# Substitutions in a minibinder against archease

The target is archease from a candidate division NC10 bacterium, or possibly one domain of it. Its site spans several strands and an adjacent helical surface, and the binder is a helical protein of 63 residues. All structures here are computer models, and all effects on binding are predicted from them rather than measured.

Target sequence: MTVEISATGDTLPEAFVRIALALFATAVDPDTVEDADVREVRAHGSGAPALLRAWLQECLYVHEVEGFTCRGIEMVVFDAAPGAGGEKMRLHAILAGEEIDPARHRVRPIRNVLTADLVHDPAGPGPVSVRATLDV

Starting binder: MKKLEDMTFEEFKEAWIKSPQMQKRIEILLEAIRTGDKEKLEQFAKLPAYDLLALGLAYRASQ

The two are predicted to dock like this:
Amino acid sequence: MTVEISATGDTLPEAFVRIALALFATAVDPDTVEDADVREVRAHGSGAPALLRAWLQECLYVHEVEGFTCRGIEMVVFDAAPGAGGEKMRLHAILAGEEIDPARHRVRPIRNVLTADLVHDPAGPGPVSVRATLDV
Amino acid sequence: MKKLEDMTFEEFKEAWIKSPQMQKRIEILLEAIRTGDKEKLEQFAKLPAYDLLALGLAYRASQ
């Protein structure tokens, strides 16, 4: 079964934070998540769409493999990497949440991130929209 | 040691390969292989930087 998620932010990093929180929210109700622990992730990609896909796949790994659920995200690095010719983008994020506890969390599994795209015409300043489809 | 934002792309990747976070991933991967945990192995195959995972494994073996 496929589920679509989307988010809008005032900046590209904000939109990335919000869509990742939407991903975690499809799996675990964020109101049940305590801010008790952190995970760090890094991703890179050739351009923003590739970076978005890599970002969501890293979040999926942390959720499905490390058994971690997230309610808050700090983007520490989000830029074009020095020395990469200007096309390589990178990020480093801190995910705040906790290890999944079956006694407190009802988990709806996420099998994969199928698509991830920017949904905006960058004609000027304004909200940035991103979209993804999940295999659940 | 450089600040994260001042690293070149190659330095950023190398620091991640050697990081405690990568070491944890390698430990989980090796356990999944040993126990035949297909669900975890499928998730590792989806990681976009699978080559970094292979380099992390090689770094660990060299220590």

Each candidate is made from, and compared with, the current lead, which is initially the starting binder.

## The binder's third and fourth helices

Glutamine 43 to lysine with leucine 53 to glutamate likely disfavors complex formation strongly. Gln43, in the third helix, rests against target Glu64 and Val65 and hydrogen-bonds to the backbone of target Arg111. Leu53, in the fourth, has no stable target contact. The candidate cannot be placed reliably, so its contacts are unknown.

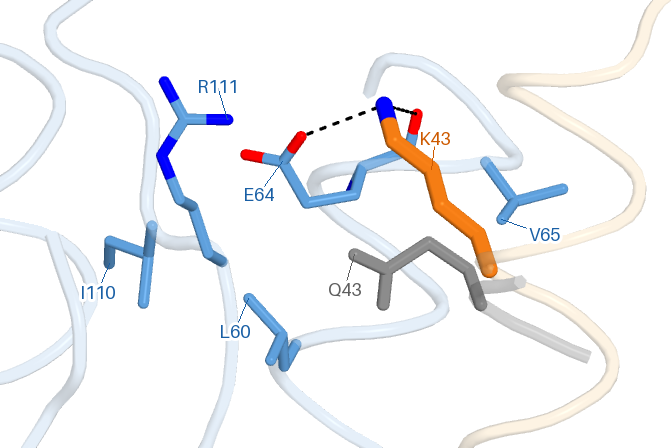
Glutamine 43 to lysine near target Glu64, Val65 and Arg111, with the old side chain gray, the new one orange and target residues blue. Only one of the repeated predictions is pictured each time, with dashes for its possible hydrogen bonds; the description keeps to bonds found in a majority of the models.

With glutamine 43 to lysine alone, predicted binding underperforms the current lead. Lysine keeps the packing and forms a salt bridge with target Glu64, but loses the bond to the target's Arg111 backbone. The new charge pair apparently does not make up for the amide's hydrogen bond and the contacts lost elsewhere.

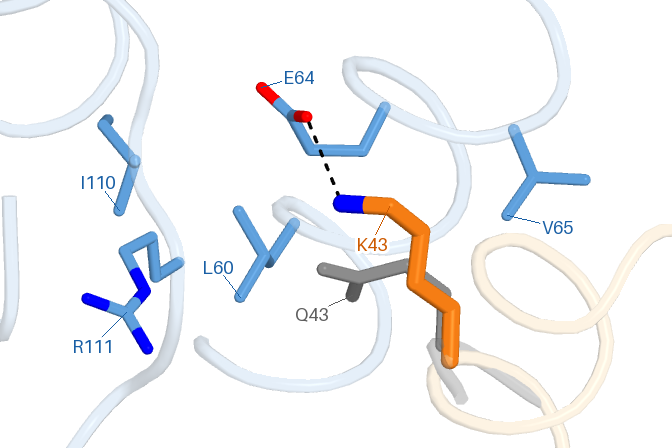
Glutamine 43 to lysine beside target Glu64, Val65 and Arg111.

Modelled engagement of the target by the glutamine 43 to glutamate variant wanes sharply, and no dependable pose emerges. Glutamate has glutamine's shape but cannot donate a hydrogen bond, and it would put negative charge beside target Glu64. With either charge faring worse, the neutral amide seems the best fit.

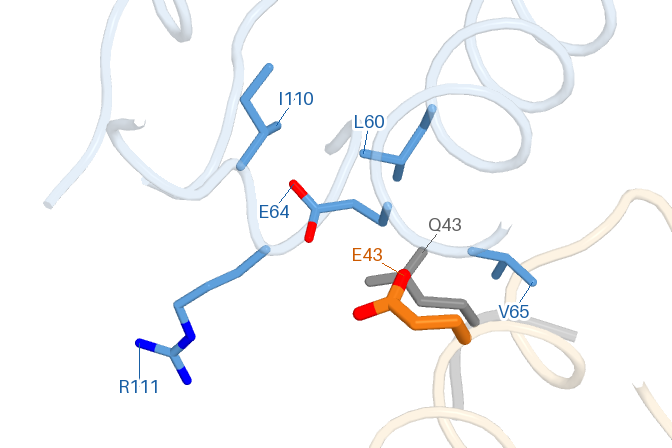
Glutamine 43 to glutamate beside target Glu64, Val65 and Arg111.

If leucine 53 to glutamate is made alone, predicted binding goes up, and this candidate becomes the current lead. Neither side chain touches the target consistently, so local contacts do not explain the gain. Elsewhere, binder Lys13 and Ile28 reach target His44 and Glu66, and the backbone bond to target Arg90 passes from binder Glu5 to Thr8.

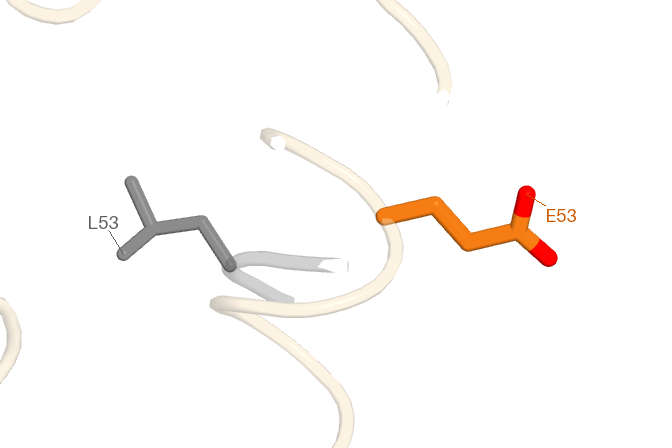
Leucine 53 to glutamate, with the old binder laid onto the new pose and no target residue near enough to draw.

## The first two helices and their surroundings

Predicted binding after lysine 24 to arginine with arginine 25 to serine deteriorates greatly, leaving no trustworthy pose. In the second helix, Lys24 pairs with target Glu66, while Arg25 pairs with target Glu58 and lies against Tyr61. Serine is too short and uncharged to do that job, a plausible cause, though neither substitution is tested alone.

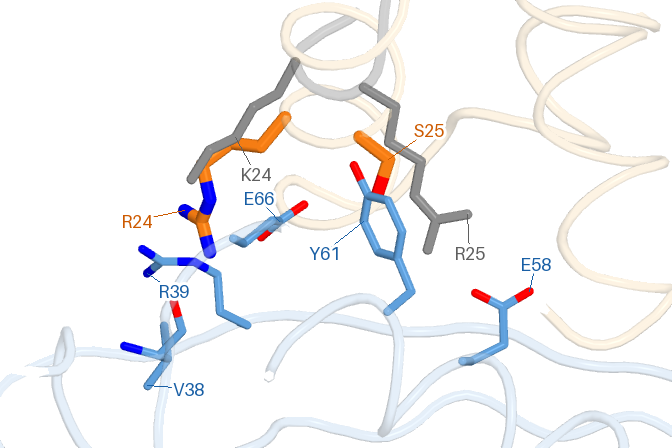
Lysine 24 to arginine and arginine 25 to serine, laid onto the earlier pose near target Arg39, Glu58, Tyr61 and Glu66.

The modelled interaction suffers badly with phenylalanine 12 to glutamine plus glutamine 21 to lysine. Phe12, in the first helix, packs against target Arg42 and Arg90; glutamine hydrogen-bonds to Arg90 but lets go of Arg42. Lys21 trades a hydrogen bond with target Glu40 for a salt bridge with Glu66. These polar contacts may be poor substitutes for an aromatic face, but the two effects cannot be separated.

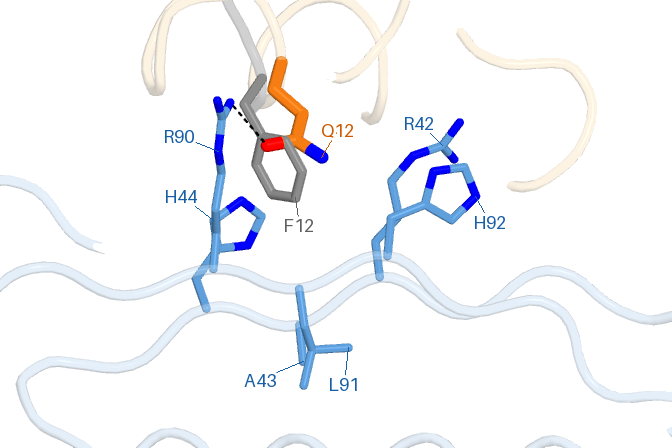
Phenylalanine 12 to glutamine among target Arg42, His44, Arg90 and His92.

Glutamate 5 to leucine with arginine 25 to tyrosine likely disfavors complex formation heavily, and the pose becomes uncertain. Glu5, in the N-terminal loop, only grazes target Val77. Tyrosine cannot reproduce Arg25's salt bridge to target Glu58. Both candidates lacking Arg25 fare poorly, which suggests it matters, although each carries another substitution.

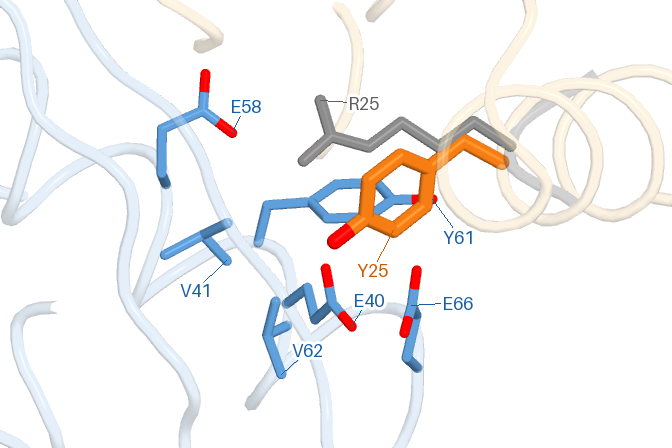
Arginine 25 to tyrosine, laid onto the earlier pose near target Glu58, Tyr61 and Glu66.

The lysine 13 to asparagine variant's predicted binding parallels that of the current lead, which is retained. Lys13, in the first helix, leans on target His44, which the shorter asparagine scarcely reaches. That contact appears dispensable.

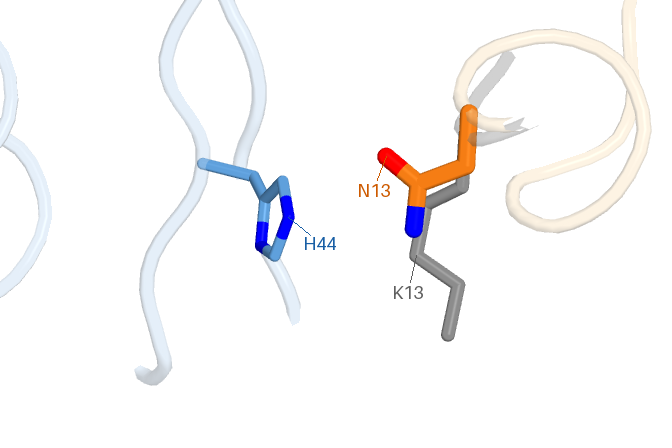
Lysine 13 to asparagine next to target His44.

Computed engagement wanes markedly with phenylalanine 9 to tyrosine plus leucine 47 to valine. Tyrosine keeps the first helix's packing on target His44 and Lys88, hydrogen-bonds to His44, and also reaches Ala81, Pro82 and Ala84. In the loop after the third helix, the smaller valine nearly loses Leu47's contact with target Tyr61. Added contacts at one spot thus need not mean a better design.

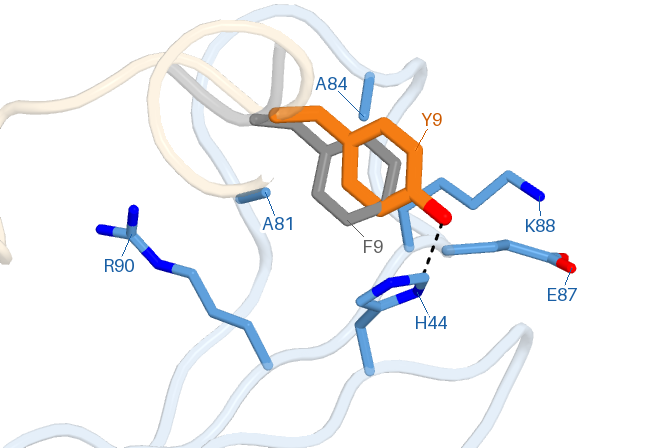
Phenylalanine 9 to tyrosine near target His44, Ala81, Ala84 and Lys88.

## Around the target's Arg42, His44 and Glu58

If tyrosine 50 to isoleucine is made, predicted binding goes down steeply. Tyr50, in the fourth helix, hydrogen-bonds to the backbone of target His44 and packs against His44 and Ala54. Isoleucine has neither ring nor hydroxyl, and the binder adopts another pose, with Ile50 against target Val76, Val77 and Phe78. The tyrosine may help fix the binder's orientation.

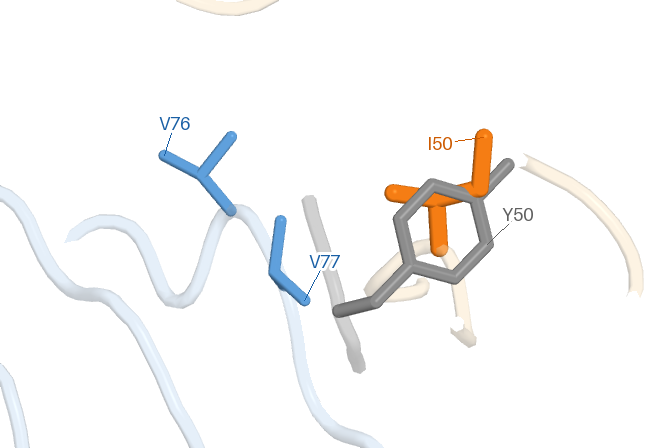
Tyrosine 50 to isoleucine near target Val76 and Val77, with the old binder laid onto the new pose.

Predicted binding after alanine 15 to threonine with aspartate 51 to threonine improves, making this candidate the current lead. Ala15, in the first helix, hardly meets target Arg42, whereas Thr15 hydrogen-bonds to it. Asp51, in the fourth, sits close to the like charge of target Glu58, whereas Thr51 packs against that residue and hydrogen-bonds to it. Binder Phe9 also gains contact with target Ala81 and Met89. The new bonds and the relief of repulsion could both contribute, and neither substitution is isolated.

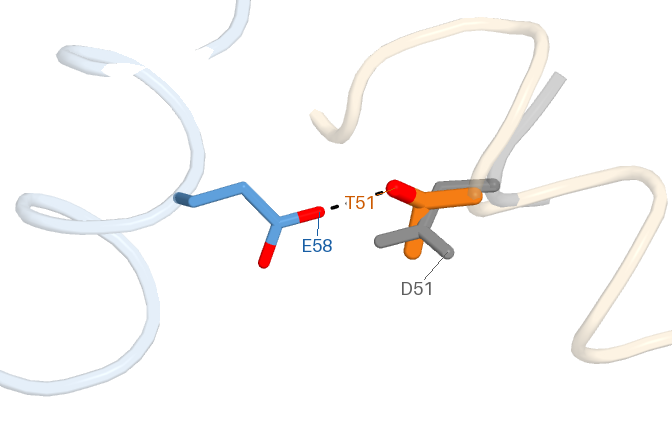
Aspartate 51 to threonine beside target Glu58.

## The target's strand face and acidic patch

The computed interaction suffers severely with phenylalanine 12 to tryptophan plus phenylalanine 44 to tryptophan. Trp12 holds on to target Arg42, His44 and Arg90 but loses Val77, Leu91 and His92. Trp44, in the third helix, keeps target Tyr61 but loses Val65. The larger rings touch less of the target, suggesting that one or both fit poorly.

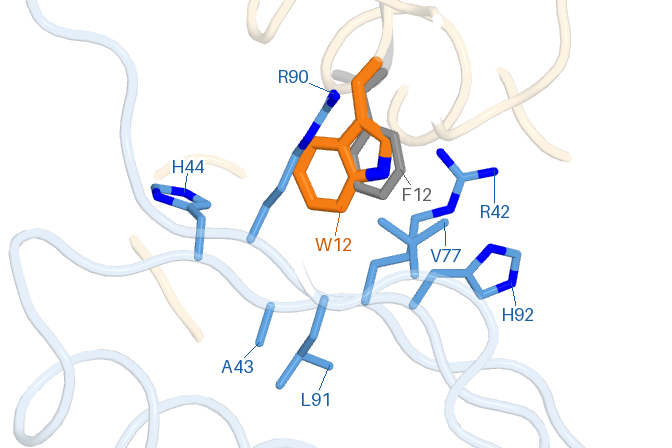
Phenylalanine 12 to tryptophan among target Arg42, His44, Val77, Arg90 and His92.

Phenylalanine 9 to tyrosine, now alone, likely disfavors complex formation. The ring still meets target His44, Ala81 and Lys88, but no longer Ala80, Met89 or Arg90, and the earlier hydrogen bond to His44 is absent. Tyrosine helps in neither setting, perhaps because its hydroxyl shifts how the ring sits.

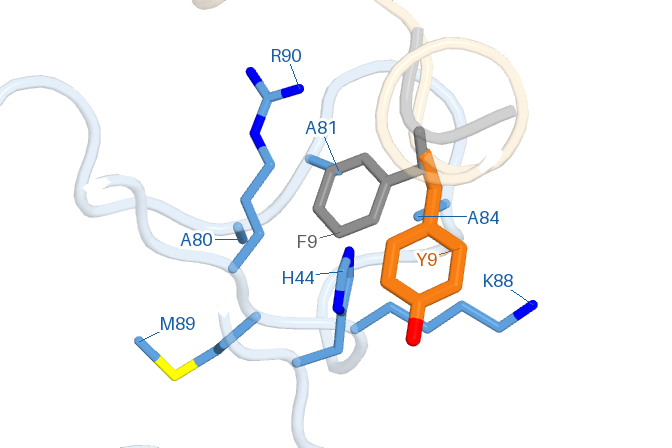
Phenylalanine 9 to tyrosine near target His44, Ala80, Ala81, Lys88, Met89 and Arg90.

The glutamate 5 to aspartate variant is expected to underperform the current lead in binding. The shorter side chain keeps the charge, and the backbone hydrogen bond with target Arg90 remains, so the contacts leave the loss unexplained.

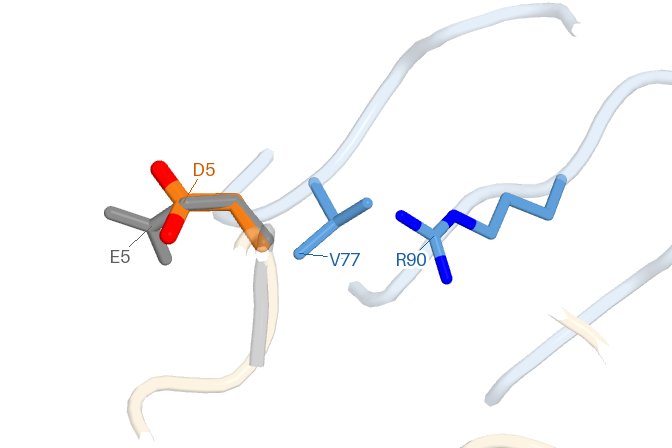
Glutamate 5 to aspartate near target Val77 and Arg90.

Predicted engagement by the lysine 40 to phenylalanine variant wanes drastically, with no reliable pose. Lys40, in the third helix, only brushes target Val65. Its charge may suit this acidic region, or the ring may disturb the binder itself; that light contact alone does not account for the drop.

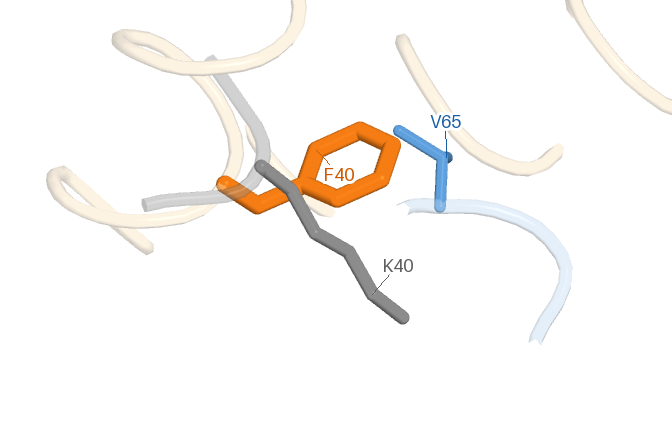
Lysine 40 to phenylalanine, laid onto the earlier pose beside target Val65.

If glutamine 21 to arginine is made, computed binding goes far down, again without a credible pose. Gln21, in the second helix, now makes only marginal contact with target Glu40. Both positive replacements fare badly despite acidic neighbors, possibly through crowding or repulsion from target Arg39, although lysine is tested only in a pair.

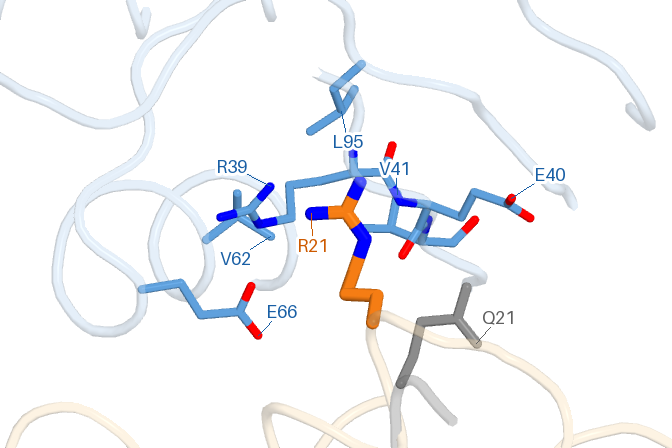
Glutamine 21 to arginine, laid onto the earlier pose near target Arg39, Glu40 and Glu66.

## The complex as a whole

The best design carries leucine 53 to glutamate, alanine 15 to threonine and aspartate 51 to threonine. It is predicted to bind far better than the starting binder, with a confidently modelled interface.

Final binder: MKKLEDMTFEEFKETWIKSPQMQKRIEILLEAIRTGDKEKLEQFAKLPAYTLEALGLAYRASQ

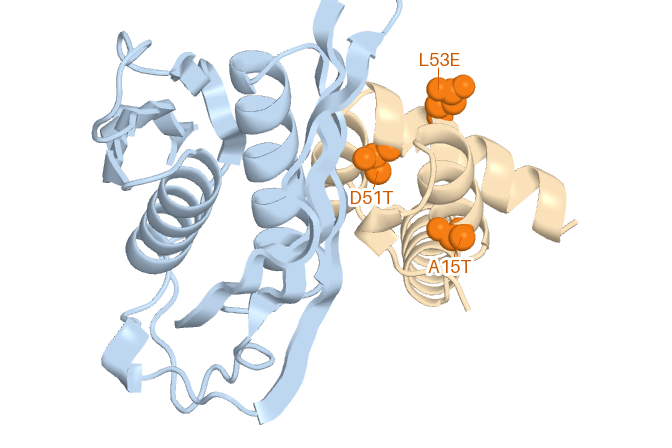
The final complex, with the target pale blue, the binder pale orange and side chains that differ from the start as orange spheres.

On the target's strands, the predictions favor phenylalanine at binder positions 9 and 12, covering the surface around target Arg42, His44 and Arg90, with Tyr50 alongside. On the helical side, they favor a neutral amide at 43 for the target's Arg111 backbone. With evidence only from paired substitutions, they also support positive Arg25 against target Glu58, hydrophobic Phe44 and Leu47 against target Tyr61, and small hydroxyl side chains at 15 and 51 facing target Arg42 and Glu58.

Away from direct contact, glutamate is preferred to leucine at 53, and at the margin position 13 tolerates asparagine. The predictions argue against larger aromatics at the phenylalanine positions, isoleucine at 50, either charge at 43, positive charge at 21, phenylalanine at 40 and aspartate at 5. A new salt bridge is not enough on its own: the candidates that gain one here all lose other contacts and are predicted to bind less well.